Student: A loop aspartate stands out at this site on dihydroneopterin aldolase from Trichoplax. The target sequence is: MAHILIKDLTMQAFVGIREEEFRNPQTVVLSLKIFTDINLARQKDDIHYTLNYVKVIEEIRLIVKRQHHKLLEYLGGDIISHLFASFDAIQHIELKVIKPKVVPDTKEVGVLISQDRSSYEAQ

The starting nanobody is: QVQLQESGGGLEQAGDSLRLSCAASGLTFSRRGMGWFRQAPGKEREFVAYISGSGSITYYTNSVKGRFTISRDNAKNTVYLQMNSLKPEDTAVYYCARKRRGSYGVGEERYYYWGQGTQVTVSS

Co-folded model of the target and the binder:
Amino acid sequence: MAHILIKDLTMQAFVGIREEEFRNPQTVVLSLKIFTDINLARQKDDIHYTLNYVKVIEEIRLIVKRQHHKLLEYLGGDIISHLFASFDAIQHIELKVIKPKVVPDTKEVGVLISQDRSSYEAQ
Amino acid sequence: QVQLQESGGGLEQAGDSLRLSCAASGLTFSRRGMGWFRQAPGKEREFVAYISGSGSITYYTNSVKGRFTISRDNAKNTVYLQMNSLKPEDTAVYYCARKRRGSYGVGEERYYYWGQGTQVTVSS
């Protein structure tokens, strides 16, 4: 079982429903497991047989910055849909989107989303 | 089922521009990458350009970089190939194709659902 791991990608995003949240970005932290077939990459040392994680991160930043997302669920769905649409080789995505330290007595609140490509294409 | 139809081919002179269109039917058009290929008489079909489902990622074969631009309009289920500064060696039948699910690479074996092709002829 193989996946590409992106852990604790931290960025500023416009998220939430409060008026000040529309004017002020907030810290969000993203973690992803991106499942793809790596068998050819293990057999041939050629970038054409692997997922370019630098490009994946660039596409995530694009989506996060493209608009204000009222809900973390919507932001997460938007990221996942964009990654499936941008990288034909991705078969499954696990994504955690959190806001650190925004609720007393918790380290983080957020959403965890898991989606297969077959489910994405069926929508 | 996905169906692809190319259009926009024709006879042009060297230096001219031409835009090819590839209309697709199917609900998942925006979810898959698309490619343009071309086949000159007596030659194997070769890769020209690729665009991802989102439109954010493109690749071009070296001989067309800077001259051709691939784009897509997902609301119209259409992919385009803008061909500028045409040369006689661009003469070919141009095909659009849909990328296979879960595939890497740009070779034609990575694609299925092919159009019928549109002829582009460039005279000197």

How does it meet that aspartate?

Tutor: Every structure and binding change here is computed, not measured. The target's D88 hydrogen-bonds with the binder's Y50 and the backbones of G33 and G102, and forms a salt bridge with K99. Around it, CDR1 meets target Y120 and E121, CDR2 meets target A85 and S86, and CDR3 reaches target Y49.

Student: What do T28P, R31K and V106Y do? R31 hydrogen-bonds to the target backbone at Y120, E121 and Q123, T28 grazes E121, and V106 has no lasting contact.

Tutor: Predicted affinity rises, making this the current lead. K31 keeps the Y120 bond and lies against target Y120 and E121, while P28 and Y106 add no contacts. Proline may stiffen CDR1, but the contacts don't explain the gain.

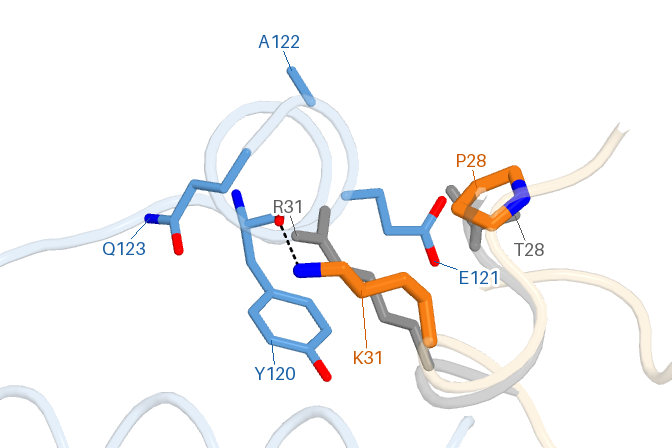
R31K and T28P beside target Y120, E121 and Q123, with old side chains gray, new ones orange and target residues blue. These views use one predicted model apiece and draw its polar contacts as dashes; only those that persist from model to model count as bonds in the text.

Student: And S30Y, R32H and G33R? S30 brushes target A85 and Y120, R32 forms a salt bridge with target E121, and G33 bonds to target D88.

Tutor: Computed binding goes down sharply, so the lead stays. No reliable pose emerges. Histidine probably weakens the salt bridge, and arginine may not fit where glycine sits.

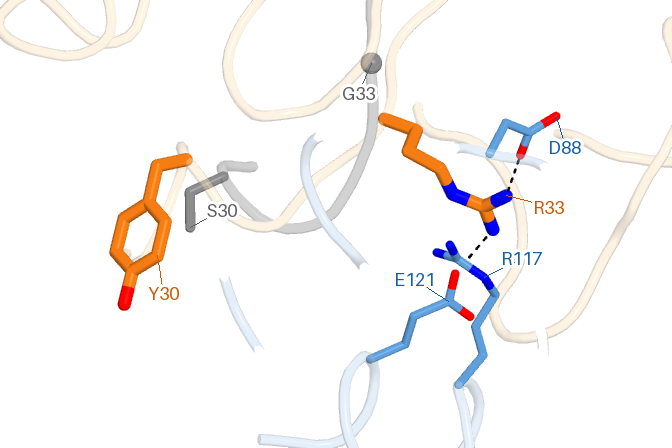
G33R and S30Y with target D88, R117 and E121.

Student: What about Y50F, R100K and Y104K? Y50 bonds to target D88, which R100 skims. Y104 bonds to target T36 and rests on Y49, T50 and A89.

Tutor: This variant underperforms badly in silico, and its placement is uncertain. Phenylalanine lacks the hydroxyl that bonds to D88, and K104 brings charge to a largely nonpolar patch. Either could be costly.

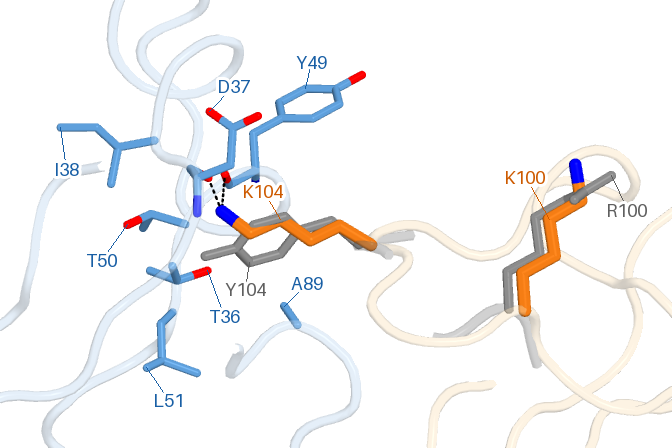
Y104K and R100K with target T36, Y49, T50 and A89.

Student: The next round has S56T, Y104L and Y111F. S56 hydrogen-bonds to target E59 and S86, Y104 covers that same patch, and Y111 has no stable partner.

Tutor: The predicted effect is positive, and all three swaps carry forward. T56 keeps both bonds, L104 covers target Y49, T50 and A89 without the T36 bond, and F111 stays clear. Leucine may suit the patch, but the gain is hard to assign: binder K99 loses its salt bridge, and binder R32 nears the target's like-charged R117.

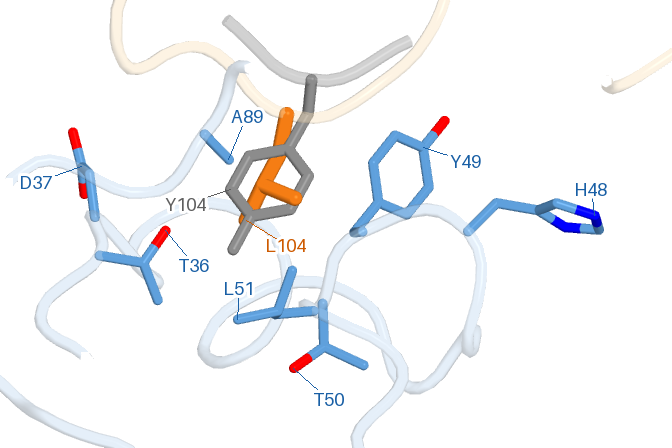
Y104L among target T36, Y49, T50 and A89.

Student: How do S103A, G105L and R110N fare? S103 lightly touches target D88 and A89, G105 grazes target H48, and R110 leans on target L40.

Tutor: The result is expected to be a stronger binder and becomes the current lead. A103 stays peripheral and N110 lets go, while L105 settles against target L40 and Y49. Burying those hydrophobic side chains plausibly helps, though the swaps aren't separated.

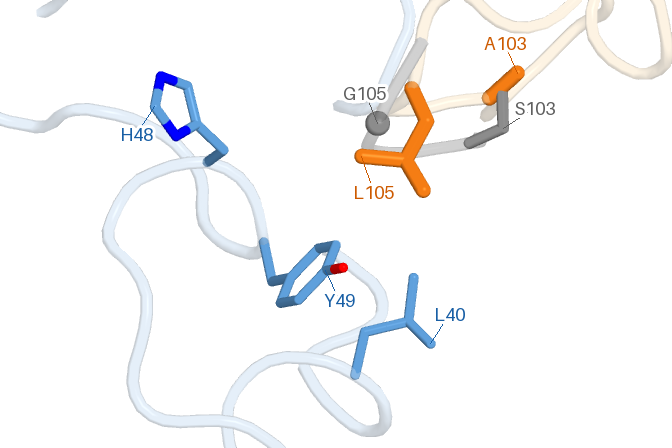
G105L and S103A with target L40, H48 and Y49.

Student: Then K31P, G33S and L105N? K31 bonds to the backbone of target Y120 and Q123, G33 bonds to target D88, and L105 covers target L40 and Y49.

Tutor: Predicted affinity falls steeply. P31 only brushes target Y120, and N105 hardly reaches target Y49. S33 still bonds to D88, and binder R101 gains a salt bridge with target E121, but binder K99 slips off D88. The lost packing and backbone bonds probably outweigh the new charge pair.

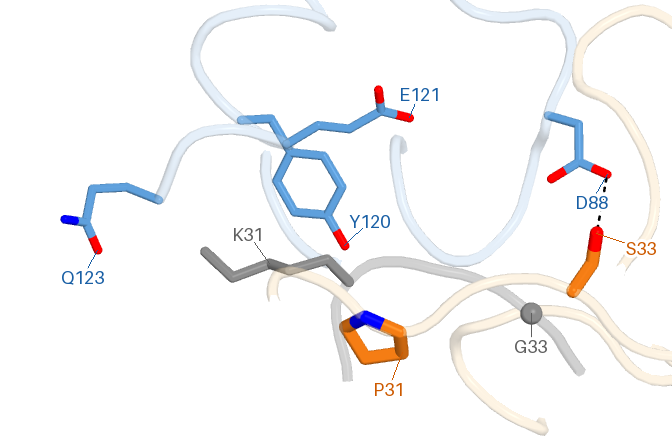
K31P and G33S with target D88, Y120, E121 and Q123.

Student: What happens with R101A and G102F? R101 lies against target R117 and S118, and G102 shares a backbone hydrogen bond with target D88.

Tutor: Computed binding goes up, and both swaps are kept. F102 preserves the backbone bond and lays its ring against target Q91 and R117, while A101 makes only glancing contact. The added packing may help, as may removing a positive charge beside R117.

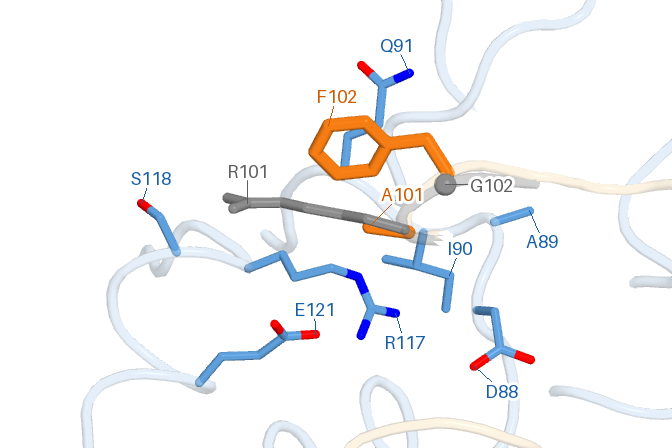
G102F and R101A with target D88, Q91, R117 and S118.

Student: Consider K31V, S54W and A103W. K31 holds the target backbone at Y120 and Q123, S54 hydrogen-bonds to target A85 and S86, and A103 skims target D88 and A89.

Tutor: The predicted effect is strongly negative. Without a dependable pose I can only infer why: tryptophan may crowd the close approach to the target helix, and valine cannot make lysine's side-chain bonds.

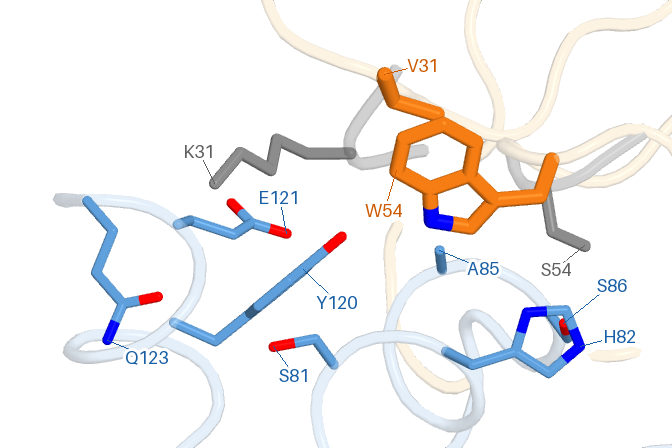
K31V and S54W, overlaid on the lead's pose, with target A85, S86, Y120 and E121.

Student: And Y50H, S54V and F102H? Y50 bonds to target D88, S54 to target A85 and S86, and F102 covers target Q91 and R117.

Tutor: That design is expected to be a much weaker binder. Both histidines keep their D88 bonds, but H102 loses R117. V54 sits against target H82, A85 and S86 without serine's hydrogen bonds. Holding D88 apparently isn't enough when the flanking contacts weaken.

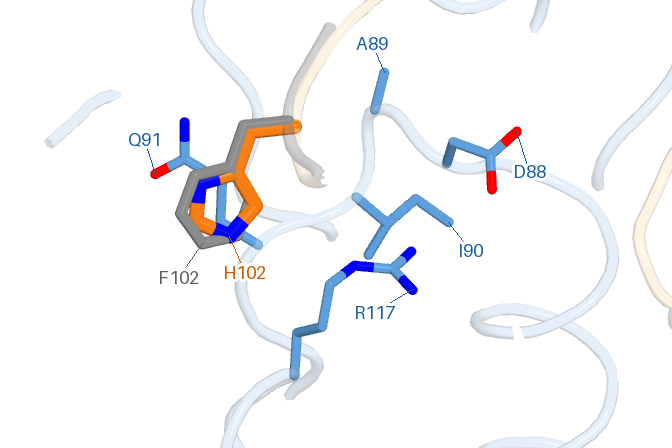
F102H beside target D88, Q91 and R117.

Student: What of A103G and L105I? A103 just reaches target D88 and A89, and L105 rests on target L40 and Y49.

Tutor: The pair underperforms in silico. Neither new residue holds a steady contact, and binder L104 loses target T50 and A89, although binder F102 picks up A89 and Y106 meets target H48. Isoleucine's branching or glycine's flexibility may rearrange CDR3.

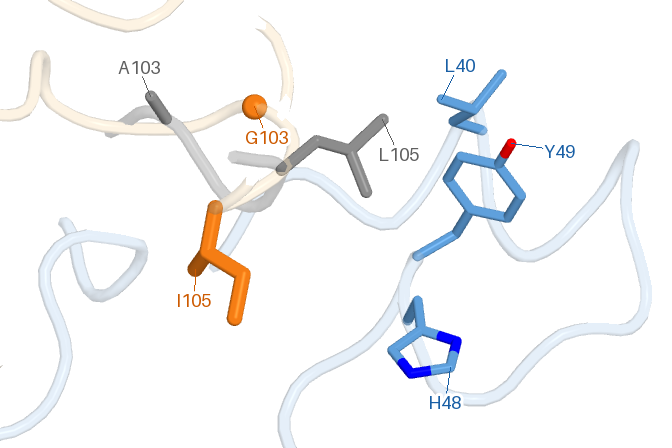
L105I and A103G with target L40, H48 and Y49.

Student: How about G33V, S52N and S54I? G33 bonds to target D88, S52 sits against target S86, and S54 bonds to target A85 and S86.

Tutor: Predicted affinity falls a long way, with no trustworthy pose. Each swap enlarges a small residue close to the target, so crowding is a reasonable guess.

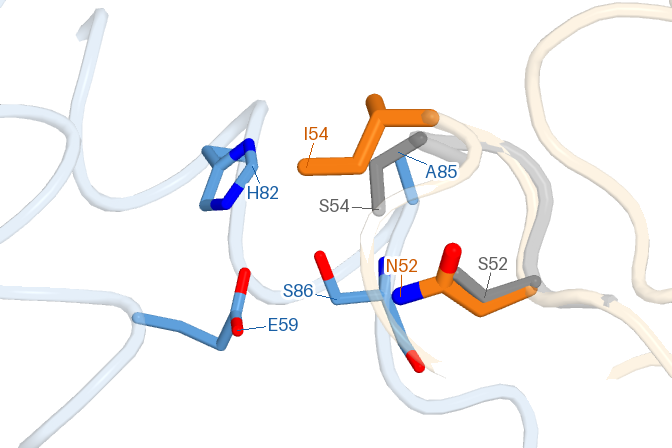
S54I and S52N, overlaid on the lead's pose, with target E59, H82, A85 and S86.

Student: This round brings Y50W, S54R and L104M. Y50 bonds to target D88, S54 hugs target A85 and S86, and L104 covers target Y49, T50 and A89.

Tutor: Computed binding goes down heavily, and the new contacts can't be placed. Methionine remains hydrophobic, so I suspect the two swaps that trade a bonding hydroxyl for bulk.

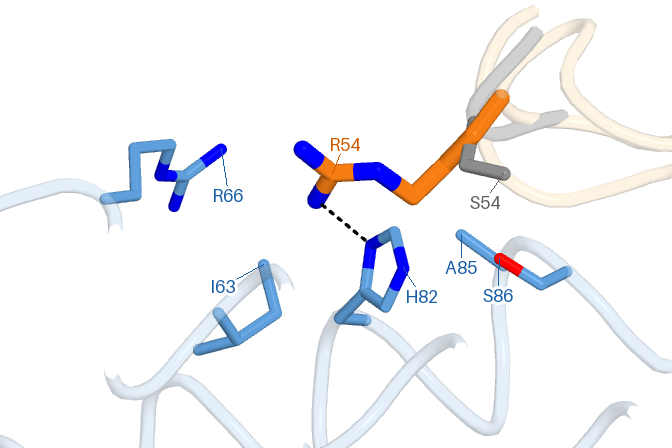
S54R near target R66, H82, A85 and S86.

Student: What follows from S54G, T56L and F102W? S54 bonds to target A85 and S86, T56 bonds to target E59, and F102 lies on target Q91 and R117.

Tutor: A large negative predicted effect, again without a clear pose. Both CDR2 hydroxyls vanish, and tryptophan may overfill phenylalanine's place. Small size alone may not be enough at binder position 54.

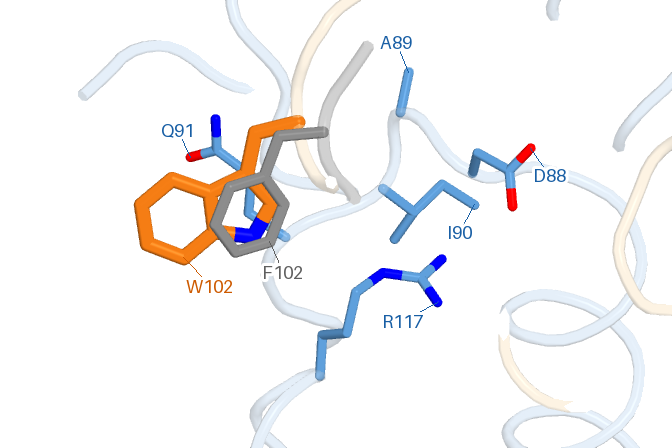
F102W beside target D88, Q91 and R117.

Student: And T56I with L104K? T56 bonds to target E59, and L104 rests on target Y49, T50 and A89.

Tutor: In silico, it underperforms by a wide margin. I56 touches E59 without bonding. K104 hydrogen-bonds to target H48 and Y49 but leaves T50 and A89, and binder F102 comes off target Q91 and R117. The new polar bonds seem a poor trade for those losses.

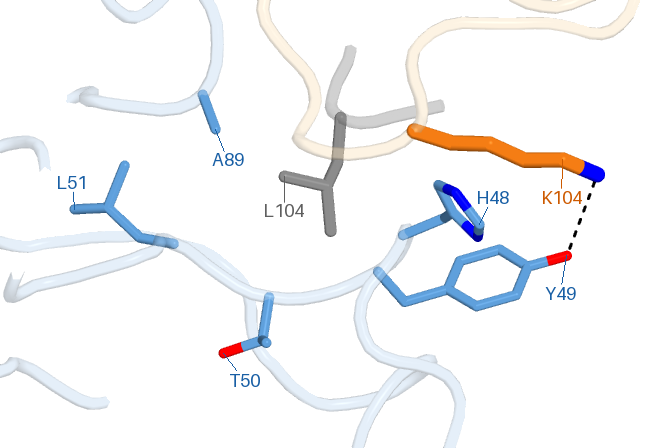
L104K among target H48, Y49, T50 and A89.

Student: What about K31L, Y50N and A101Y? K31 bonds to target Y120 and Q123, Y50 bonds to target D88, and A101 grazes target D88 and R117.

Tutor: This is expected to be a far weaker binder. L31 still lies against target Y120 and E121 but makes no hydrogen bonds, and N50 seems too short to reach D88. Y101 meets target R117 and E121, while binder R32 loses its packing on E121. The missing hydrogen bonds are a likely cost.

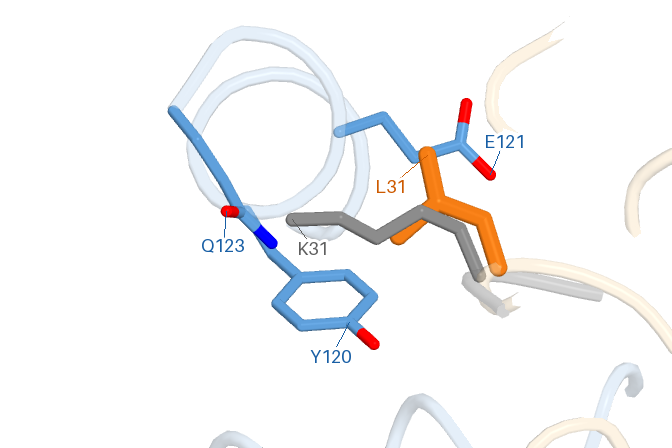
K31L beside target Y120, E121 and Q123.

Student: Which design comes out best overall?

Tutor: The lead from round seven, carrying T28P, R31K, S56T, R101A, G102F, S103A, Y104L, G105L, V106Y, R110N and Y111F. It far outperforms the start in silico, with a confidently predicted interface. Its sequence is: QVQLQESGGGLEQAGDSLRLSCAASGLPFSKRGMGWFRQAPGKEREFVAYISGSGTITYYTNSVKGRFTISRDNAKNTVYLQMNSLKPEDTAVYYCARKRAFALLYGEENFYYWGQGTQVTVSS

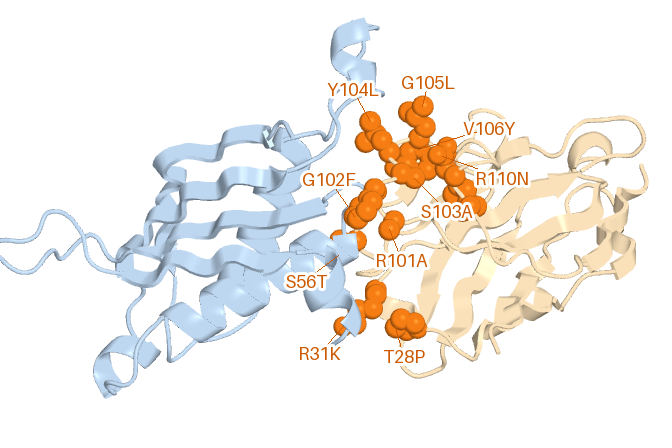
The final complex, with the target pale blue, the binder pale orange and side chains that differ from the start as orange spheres.

Student: So what does this target want from a binder?

Tutor: The predictions favor surrounding target D88 with the binder's Y50 hydroxyl and the backbones of G33 and residue 102. In CDR2 they favor small hydroxyl side chains: S52 and S54 against target S86, and threonine or serine at 56 for target E59. In CDR1, K31 bonds to the target's C-terminal backbone and R32 pairs with target E121. CDR3 does best with hydrophobic side chains: F102 on target Q91 and R117, and L104 and L105 around target Y49.

They disfavor enlarging binder G33, replacing Y50 or S54, losing the hydroxyl at 56, making 31 nonpolar, or putting lysine at 104. Since the swaps always come in groups, each single-position preference remains an inference.